# Reading a minibinder interface on a bacterial DUF2442 protein

A tryptophan offers its broad indole ring from a β-strand of our target, a bacterial DUF2442 domain-containing protein. Nearby, another strand presents backbone groups for hydrogen bonding, and a leucine-rich helix provides a hydrophobic patch.

Target sequence: MSSLAKAVSFDASTMWVDFTDGRKLGVPMAYFPRLLKAEPEQRLRYEISGGGSGLHWDELDEDISVENLLLSIGDRTKSHLLAA

Starting design, a 94-residue minibinder: SNLRIRVAYLPGRDKNGEVGLYIFSAEYIDENGKEVSKKASKEIKKEVIRELRKEYPGVIPAKDENAPFPAIEFEDKKQAIESLKEFIEAYKRQ

In silico complex, binder last:
């Protein structure tokens, strides 16, 4: 997928990524422990890099590839969530 | 009106090894992200699965709807179906 992020927002449990083509991706914050443990203000201090292909939180030392976020979430999430 | 479609899903393989998606939910949502009608959402979920299964028999309704999963909001049904097909193809190449 060649989707480019243009904004990130958060609700109580979910990180939402807005794409330039009108799509919006929601990912549980629990997938990213550094984001989950961060203060709300720290979560909002992100940078969009690579013209929309990357997300960076300098204070948290967290880097997220937008493409990798979309492609790899399911296998890790399914194994983790279904193990119970 | 500008109703969007939100689909919650995980990629996976069925028992035959066919790559597809587990579709946990599909909803018509308004501009505030609120579900418009449970009846309409049930019908769009069936329609999305039916359309995807024409090419990808590994797309199935999921059994555990209470787990938090990634979700994508699409501008309309056409974008949802086309994007989910592209996602399955990208996933197959991994």
């Amino acid at each position: 997928m060649s989707s480019l992020a243009k904004a990130v927002s958060f609700d109580a449990s979910t990180m939402w990524v807005d794409f330039t083509d009108g799509r919006k991706l929601g990912v549980p914050m629990a997938y990213f422990p550094r984001l989950l443990k961060a203060e709300p203000e720290q979560r909002l201090r992100y940078e969009i890099s690579g013209g929309g292909s990357g997300l960076h939180w300098d204070e948290l030392d967290e880097d997220i590839s937008v493409e990798n976020l979309l492609l790899s979430i399911g296998d890790r999430t399914k194994s983790h969530l279904l193990a119970a | 009106s500008n109703l969007r479609i939100r689909v919650a899903y995980l990629p996976g393989r069925d028992k035959n090894g066919e790559v597809g998606l587990y579709i946990f939910s599909a909803e018509y949502i308004d501009e505030n992200g609120k579900e418009v009608s449970k009846k309409a959402s049930k019908e769009i979920k069936k329609e999305v699965i039916r359309e995807l299964r024409k090419e990808y028999p590994g797309v199935i309704p999921a059994k555990d709807e209470n787990a938090p999963f990634p979700a994508i909001e699409f501008e309309d049904k056409k974008q949802a179906i086309e994007s989910l097909k592209e996602f399955i193809e990208a996933y197959k190449r991994q």

Every structure and binding effect here is a model's prediction, plausible but not measured.

In the starting complex, the binder's fourth strand pairs with the target's strand, with backbone hydrogen bonds from binder Ala71 to target Gly26 and from binder Glu73 to target Lys24. The binder's second helix, its first two strands and its loops supply the surrounding contacts. Each variant is made from the best design so far and compared with it.

## The strands and the loop beside them

P70A is predicted to bind far more weakly. Binder Pro70 sits in the loop leading into the fourth strand and rests against target Tyr31 and Ile73. With alanine there, the model cannot place the binder reliably. Proline probably contributes both a nonpolar ring and a restrained backbone just where strand pairing begins.

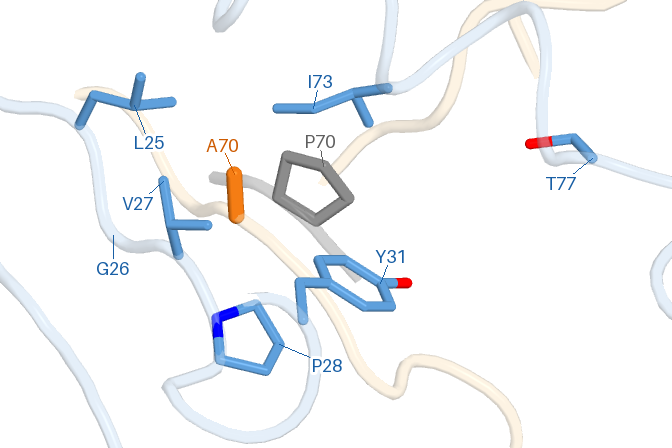
P70A near target Pro28, Tyr31 and Ile73, with the old side chain in gray, the new one in orange and target residues in blue. Throughout, dashed lines are the polar contacts of just the one model drawn; a bond that most other predictions lack is treated as absent in the text.

With R6A, the modelled interaction gets much weaker. Arg6, on the binder's first strand, only grazes target Trp16, yet the alanine variant has no dependable docking arrangement. So light a contact does not explain so large a loss.

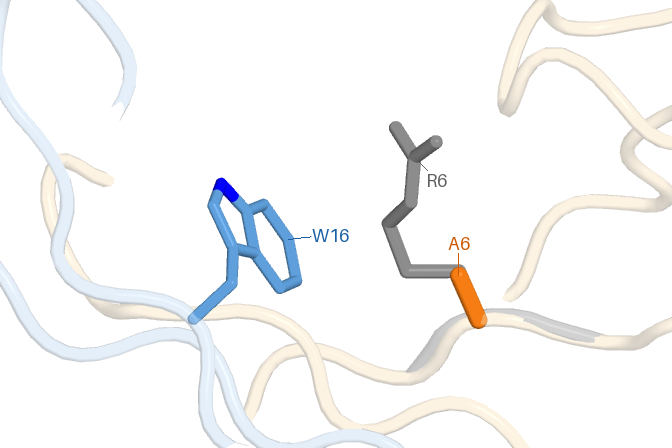
R6A beside target Trp16, with the variant laid onto the earlier design's pose.

A67P gives a poorer predicted binder. Neither alanine nor proline at this loop position keeps a steady hold on the target, but the binder shifts and its Pro68 loses contact with target Pro28. A second proline in a row may bend the loop unfavorably.

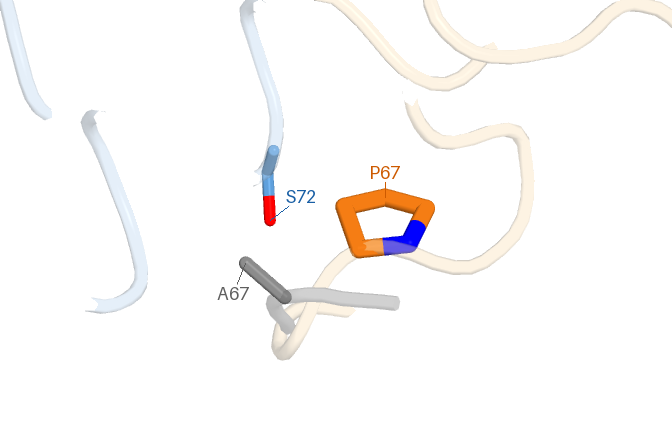
A67P near target Ser72, with the old binder laid onto the new pose.

## Along the binder's second helix

Q79K underperforms badly in silico. Binder Gln79 hydrogen-bonds to the backbone of target Asp21 and lies against target Arg23, whereas the lysine variant's placement is uncertain. Trading a neutral amide for a positive charge next to an arginine is a likely cause.

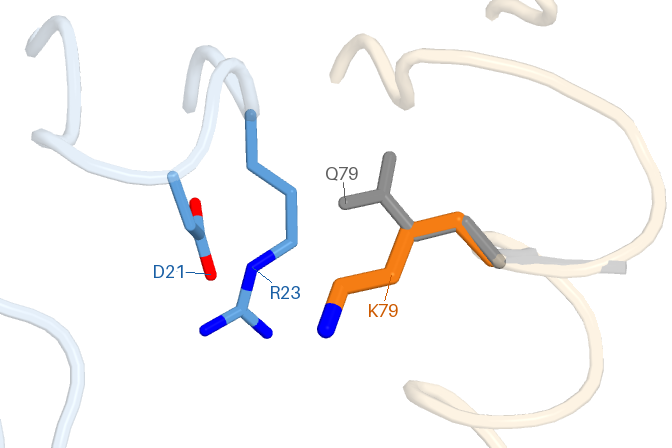
Q79K near target Asp21 and Arg23, with the variant overlaid on the earlier pose.

E86R is predicted to impair binding severely. Binder Glu86 makes only glancing contact with target Met1, and with arginine no convincing complex emerges. The reversed charge may be unwelcome near target Arg23, though the contacts alone do not establish this.

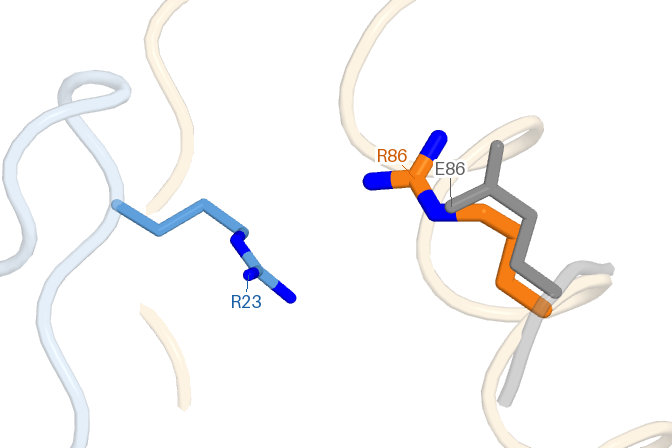
E86R shown with target Arg23.

A90W makes the modelled interaction far weaker. Binder Ala90 just reaches target Leu71 on the leucine-rich helix, and tryptophan leaves the model unsure where the binder belongs. The large, rigid indole may not fit between the two helices.

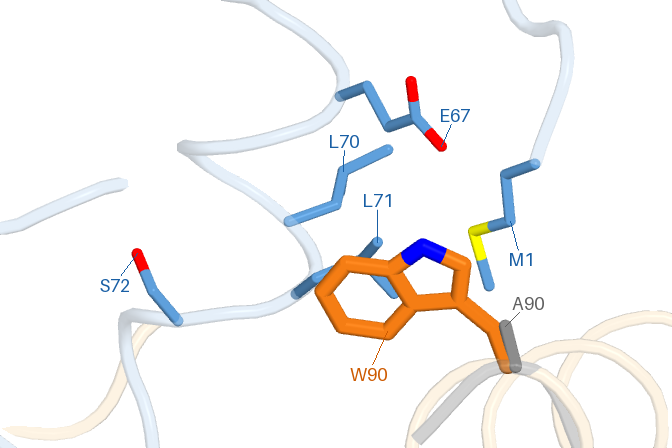
A90W near target Glu67, Leu70 and Leu71, with the variant overlaid on the earlier pose.

## Side chains on the pairing strand

E73V is predicted to bind more weakly. Besides its backbone hydrogen bond, binder Glu73 lies against target Trp16 and Lys24, while the valine variant cannot be docked with confidence. Valine generally suits β-strands, but it lacks the negative charge that may complement the lysine.

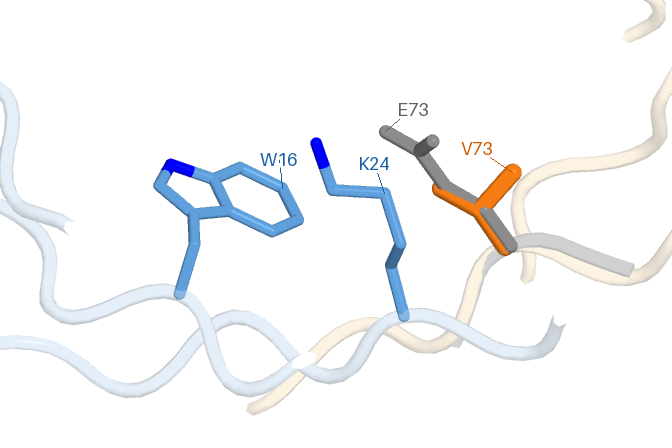
E73V beside target Trp16 and Lys24.

F74D is a much poorer predicted binder. Binder Phe74 leans on target Arg23, and aspartate leaves no well-defined complex. An acid near arginine can look attractive, but arginine also packs well against aromatic rings. Aspartate removes that surface and is a poor strand former, either of which could matter.

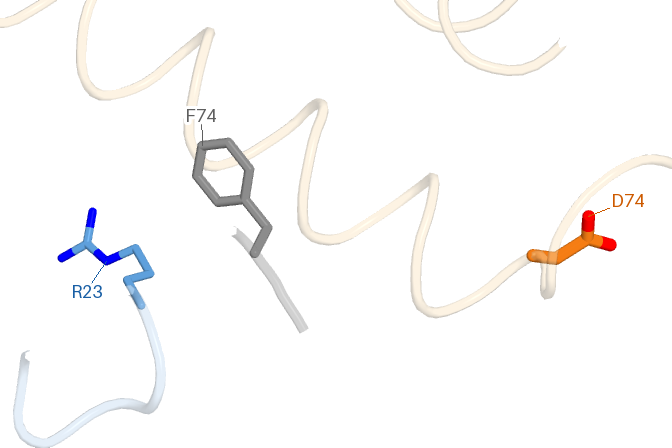
F74D beside target Arg23, with the variant overlaid on the earlier pose.

E73D leaves predicted binding about the same. The shorter aspartate keeps the backbone bond to target Lys24 but gives up the packing against target Trp16 and Lys24. Meanwhile, binder Arg6 settles against Trp16, and the backbone of binder Pro68 gains a hydrogen bond to target Tyr31. Set beside valine, this suggests that charge matters more than reach here. The starting design remains the best so far.

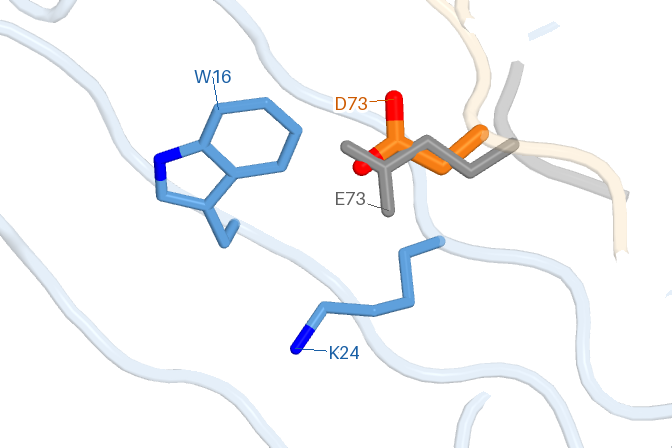
E73D beside target Trp16 and Lys24.

## The leucine patch and the loop near target Tyr31

A90L is predicted to bind more tightly. Where alanine only brushed target Leu71, leucine packs against both Leu71 and target Glu67. Binder Tyr9 also gains a hydrogen bond to the backbone of target Leu70, while binder Pro11 leaves target Gly74. Leucine seems long enough to bridge the helices without tryptophan's bulk, and the substitution is carried forward.

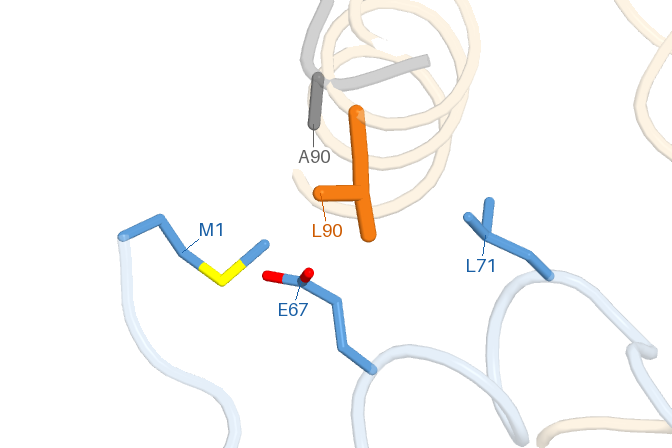
A90L with target Met1, Glu67 and Leu71.

Adding F69V strengthens the modelled interaction. In the binder's loop, Phe69 skims target Gly26 and Pro28, and valine touches those as well as target Tyr31 and Leu81, all lightly. Elsewhere, binder Leu10 meets target Leu82 and binder Glu86 hydrogen-bonds to the backbone of target Met1, although binder Ile72 loses target Leu25. The benefit may be indirect, with a smaller side chain letting nearby parts settle. The best design so far is now A90L+F69V.

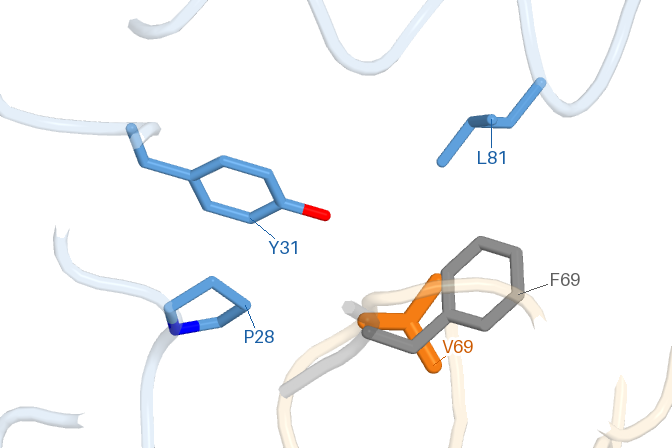
F69V with target Pro28, Tyr31 and Leu81.

L90G underperforms that design in silico. Glycine retains only a faint contact with target Leu71, and the binder shifts. Some contacts form, including binder Phe87 with target Leu71, but binder Tyr9, Leu10 and Pro11 lose their packing against target Leu70, Leu82 and Leu71, respectively. This supports the idea that position 90 needs a side chain to fill the gap.

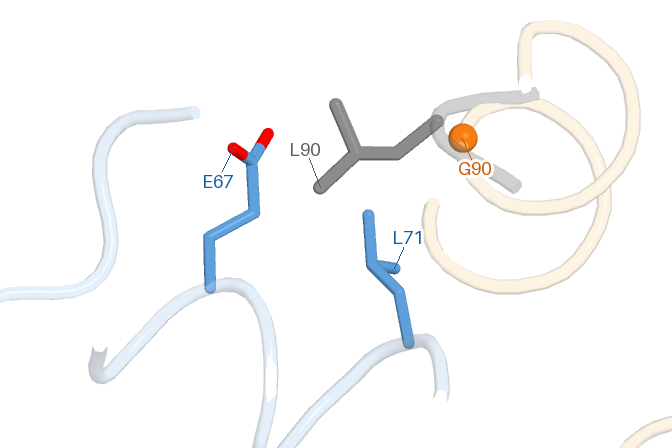
L90G beside target Glu67 and Leu71.

L90R is predicted to bind far more weakly. Locally, the arginine looks productive: it forms a salt bridge with target Glu67, hydrogen-bonds to the backbone of target Met1 and still lies against target Leu71. However, binder Tyr9 loses its hydrogen bond and packing with target Leu70, and binder Pro11 loses Leu71. The new polar contacts may not repay those losses or the cost of putting a charge against a hydrophobic patch. Leucine stays.

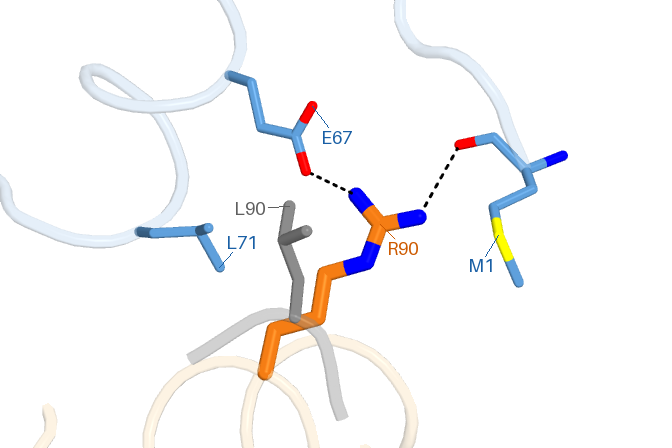
L90R with target Met1, Glu67 and Leu71.

## Across the binder's sheet

With Y9R, the modelled interaction gets much weaker. Tyr9, on the binder's first strand, both packs against target Leu70 and hydrogen-bonds to its backbone. In a shifted complex, arginine instead makes a backbone-to-backbone bond with target Ile73. Binder Arg4 and Ala71 reach target Trp16, but binder Pro11 loses target Leu71, and binder Leu10 and Tyr22 lose target Leu82. Tyrosine's combination of a ring and a polar tip probably helps hold this side of the interface in position.

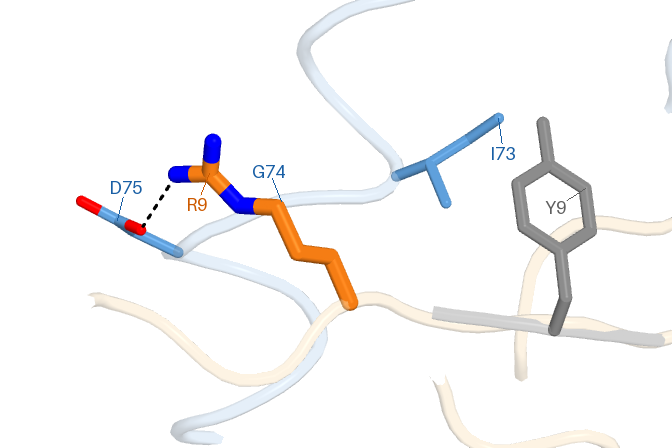
Y9R near target Ile73, Gly74 and Asp75, with the old binder laid onto the new pose.

E73V, now made on A90L+F69V, is predicted to impair binding greatly. Valine keeps the backbone bond to target Lys24 and even packs against that residue. The losses lie elsewhere: binder Tyr9 no longer rests on target Leu70, binder Glu75 leaves target Gly22, and binder Pro68 loses its hydrogen bond to target Tyr31. Valine has now fared poorly in both backgrounds, consistent with a preference for an acid here.

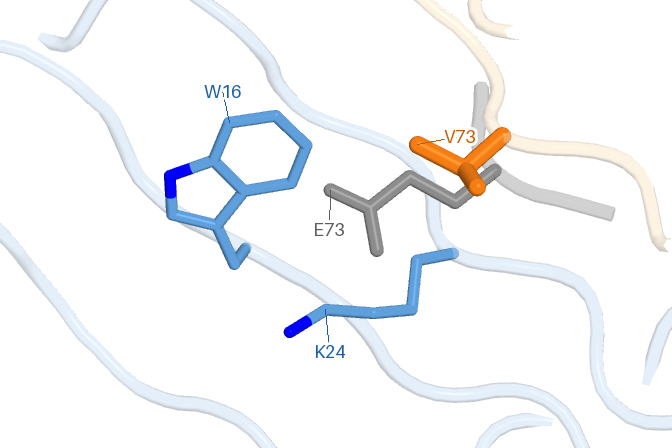
E73V in the A90L+F69V design, beside target Trp16 and Lys24.

I72S yields a far poorer predicted binder. Binder Ile72 sits against target Arg23, whereas serine only grazes target Lys24 and Leu25. The binder moves, and although its Leu90 reaches target Leu70, its Tyr9 loses hold of that residue and its Leu10 leaves target Leu82. A small polar side chain probably cannot support the pairing strand as isoleucine does.

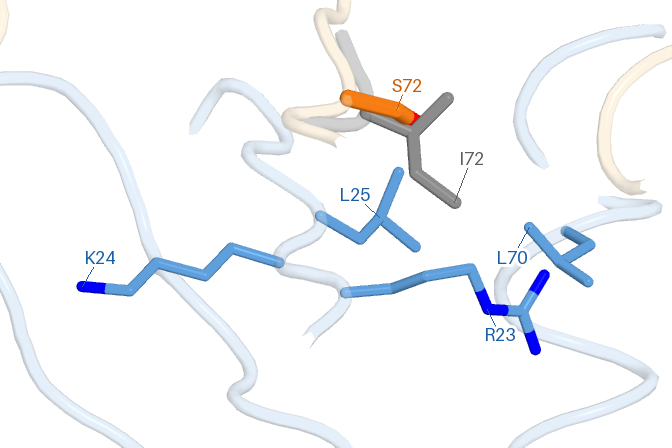
I72S with target Arg23, Lys24, Leu25 and Leu70.

## Around target Leu70 and Leu71

Q94W underperforms by a wide margin in silico. Gln94, at the binder's C-terminus, contacts target Leu71 and Ile73, and tryptophan keeps only Leu71. Binder Phe87 gains target Met1, but binder Tyr9, Leu10 and Pro70 lose their packing against target Leu70, Leu82 and Val27, respectively. The bulky ring may disturb the fit well beyond its own position.

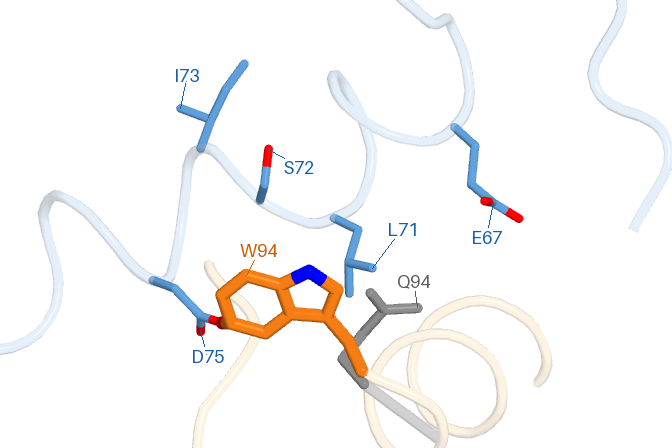
Q94W near target Glu67, Leu71 and Ile73.

F87I is predicted to improve binding. Phe87, on the binder's second helix, presses against target Leu70, while isoleucine touches target Leu70 and Leu71 only lightly. The gains appear around the pairing strand: binder Ile72 regains target Leu25, binder Glu73 meets target Trp16, and binder Pro70 exchanges target Val27 for Ser72. A smaller hydrophobic residue may let the rest of the interface seat better. F87I joins the substitutions carried forward.

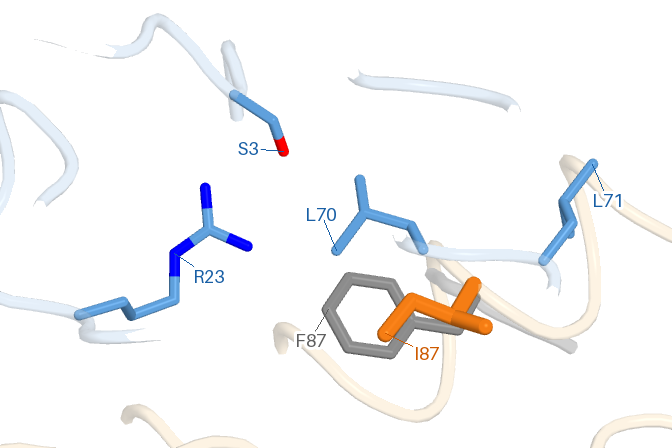
F87I with target Arg23, Leu70 and Leu71.

## The target's C-terminal tail

Y22E makes no appreciable difference to predicted binding. Tyr22, on the binder's second strand, has no consistent target contact in the best design so far. Glutamate hydrogen-bonds to target His80 and lies against both His80 and Leu82. Binder Arg13 forms backbone bonds with the same residues and binder Ile60 meets Leu82, while binder Pro68 loses its bond to target Tyr31. Pinning down a possibly flexible tail may cost about as much as it returns. The substitution is not kept.

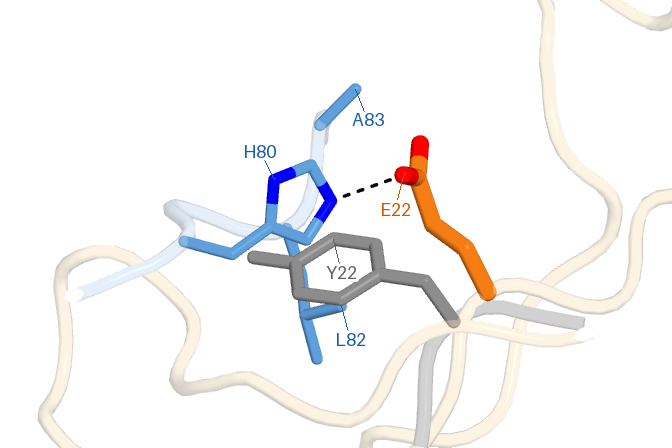
Y22E with target His80, Leu82 and Ala83.

## The whole interface

The best design overall is A90L+F69V+F87I, which is predicted to bind far more tightly than the start and has a confidently modelled interface.

Its sequence: SNLRIRVAYLPGRDKNGEVGLYIFSAEYIDENGKEVSKKASKEIKKEVIRELRKEYPGVIPAKDENAPVPAIEFEDKKQAIESLKEIIELYKRQ

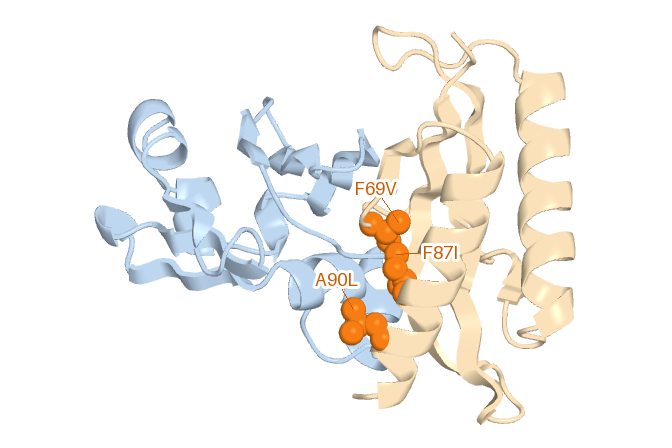
The final complex, with the target in pale blue, the binder in pale orange and the side chains that differ from the start as orange spheres.

The predictions favor a binder built around strand pairing, with its Ala71 and Glu73 bonded to the backbone of target Gly26 and Lys24. Target Arg23 is best surrounded by substantial hydrophobic side chains (binder Ile72 and Phe74) and neutral polar ones (binder Gln79 and Ser83). Binder position 73, beside target Trp16 and Lys24, favors an acid over valine. The binder's preceding loop does best with proline at 70, valine at 69 and alanine at 67.

At the target's leucine patch, the predictions favor medium-sized aliphatic side chains, with leucine at binder position 90 and isoleucine at 87. Binder Tyr9 is worth preserving against target Leu70, since that packing disappears in every underperforming variant of A90L+F69V. Binder Arg6 is also favored over alanine, for reasons the contacts leave unclear.

The changes to avoid in the binder are tryptophan at 90 or 94, glycine at 90, small polar residues at 72 or 74, and new positive charges at 9, 79, 86 or 90. Added hydrogen bonds or salt bridges do not by themselves make a better predicted binder, so judge each side chain by how the whole interface fits around it.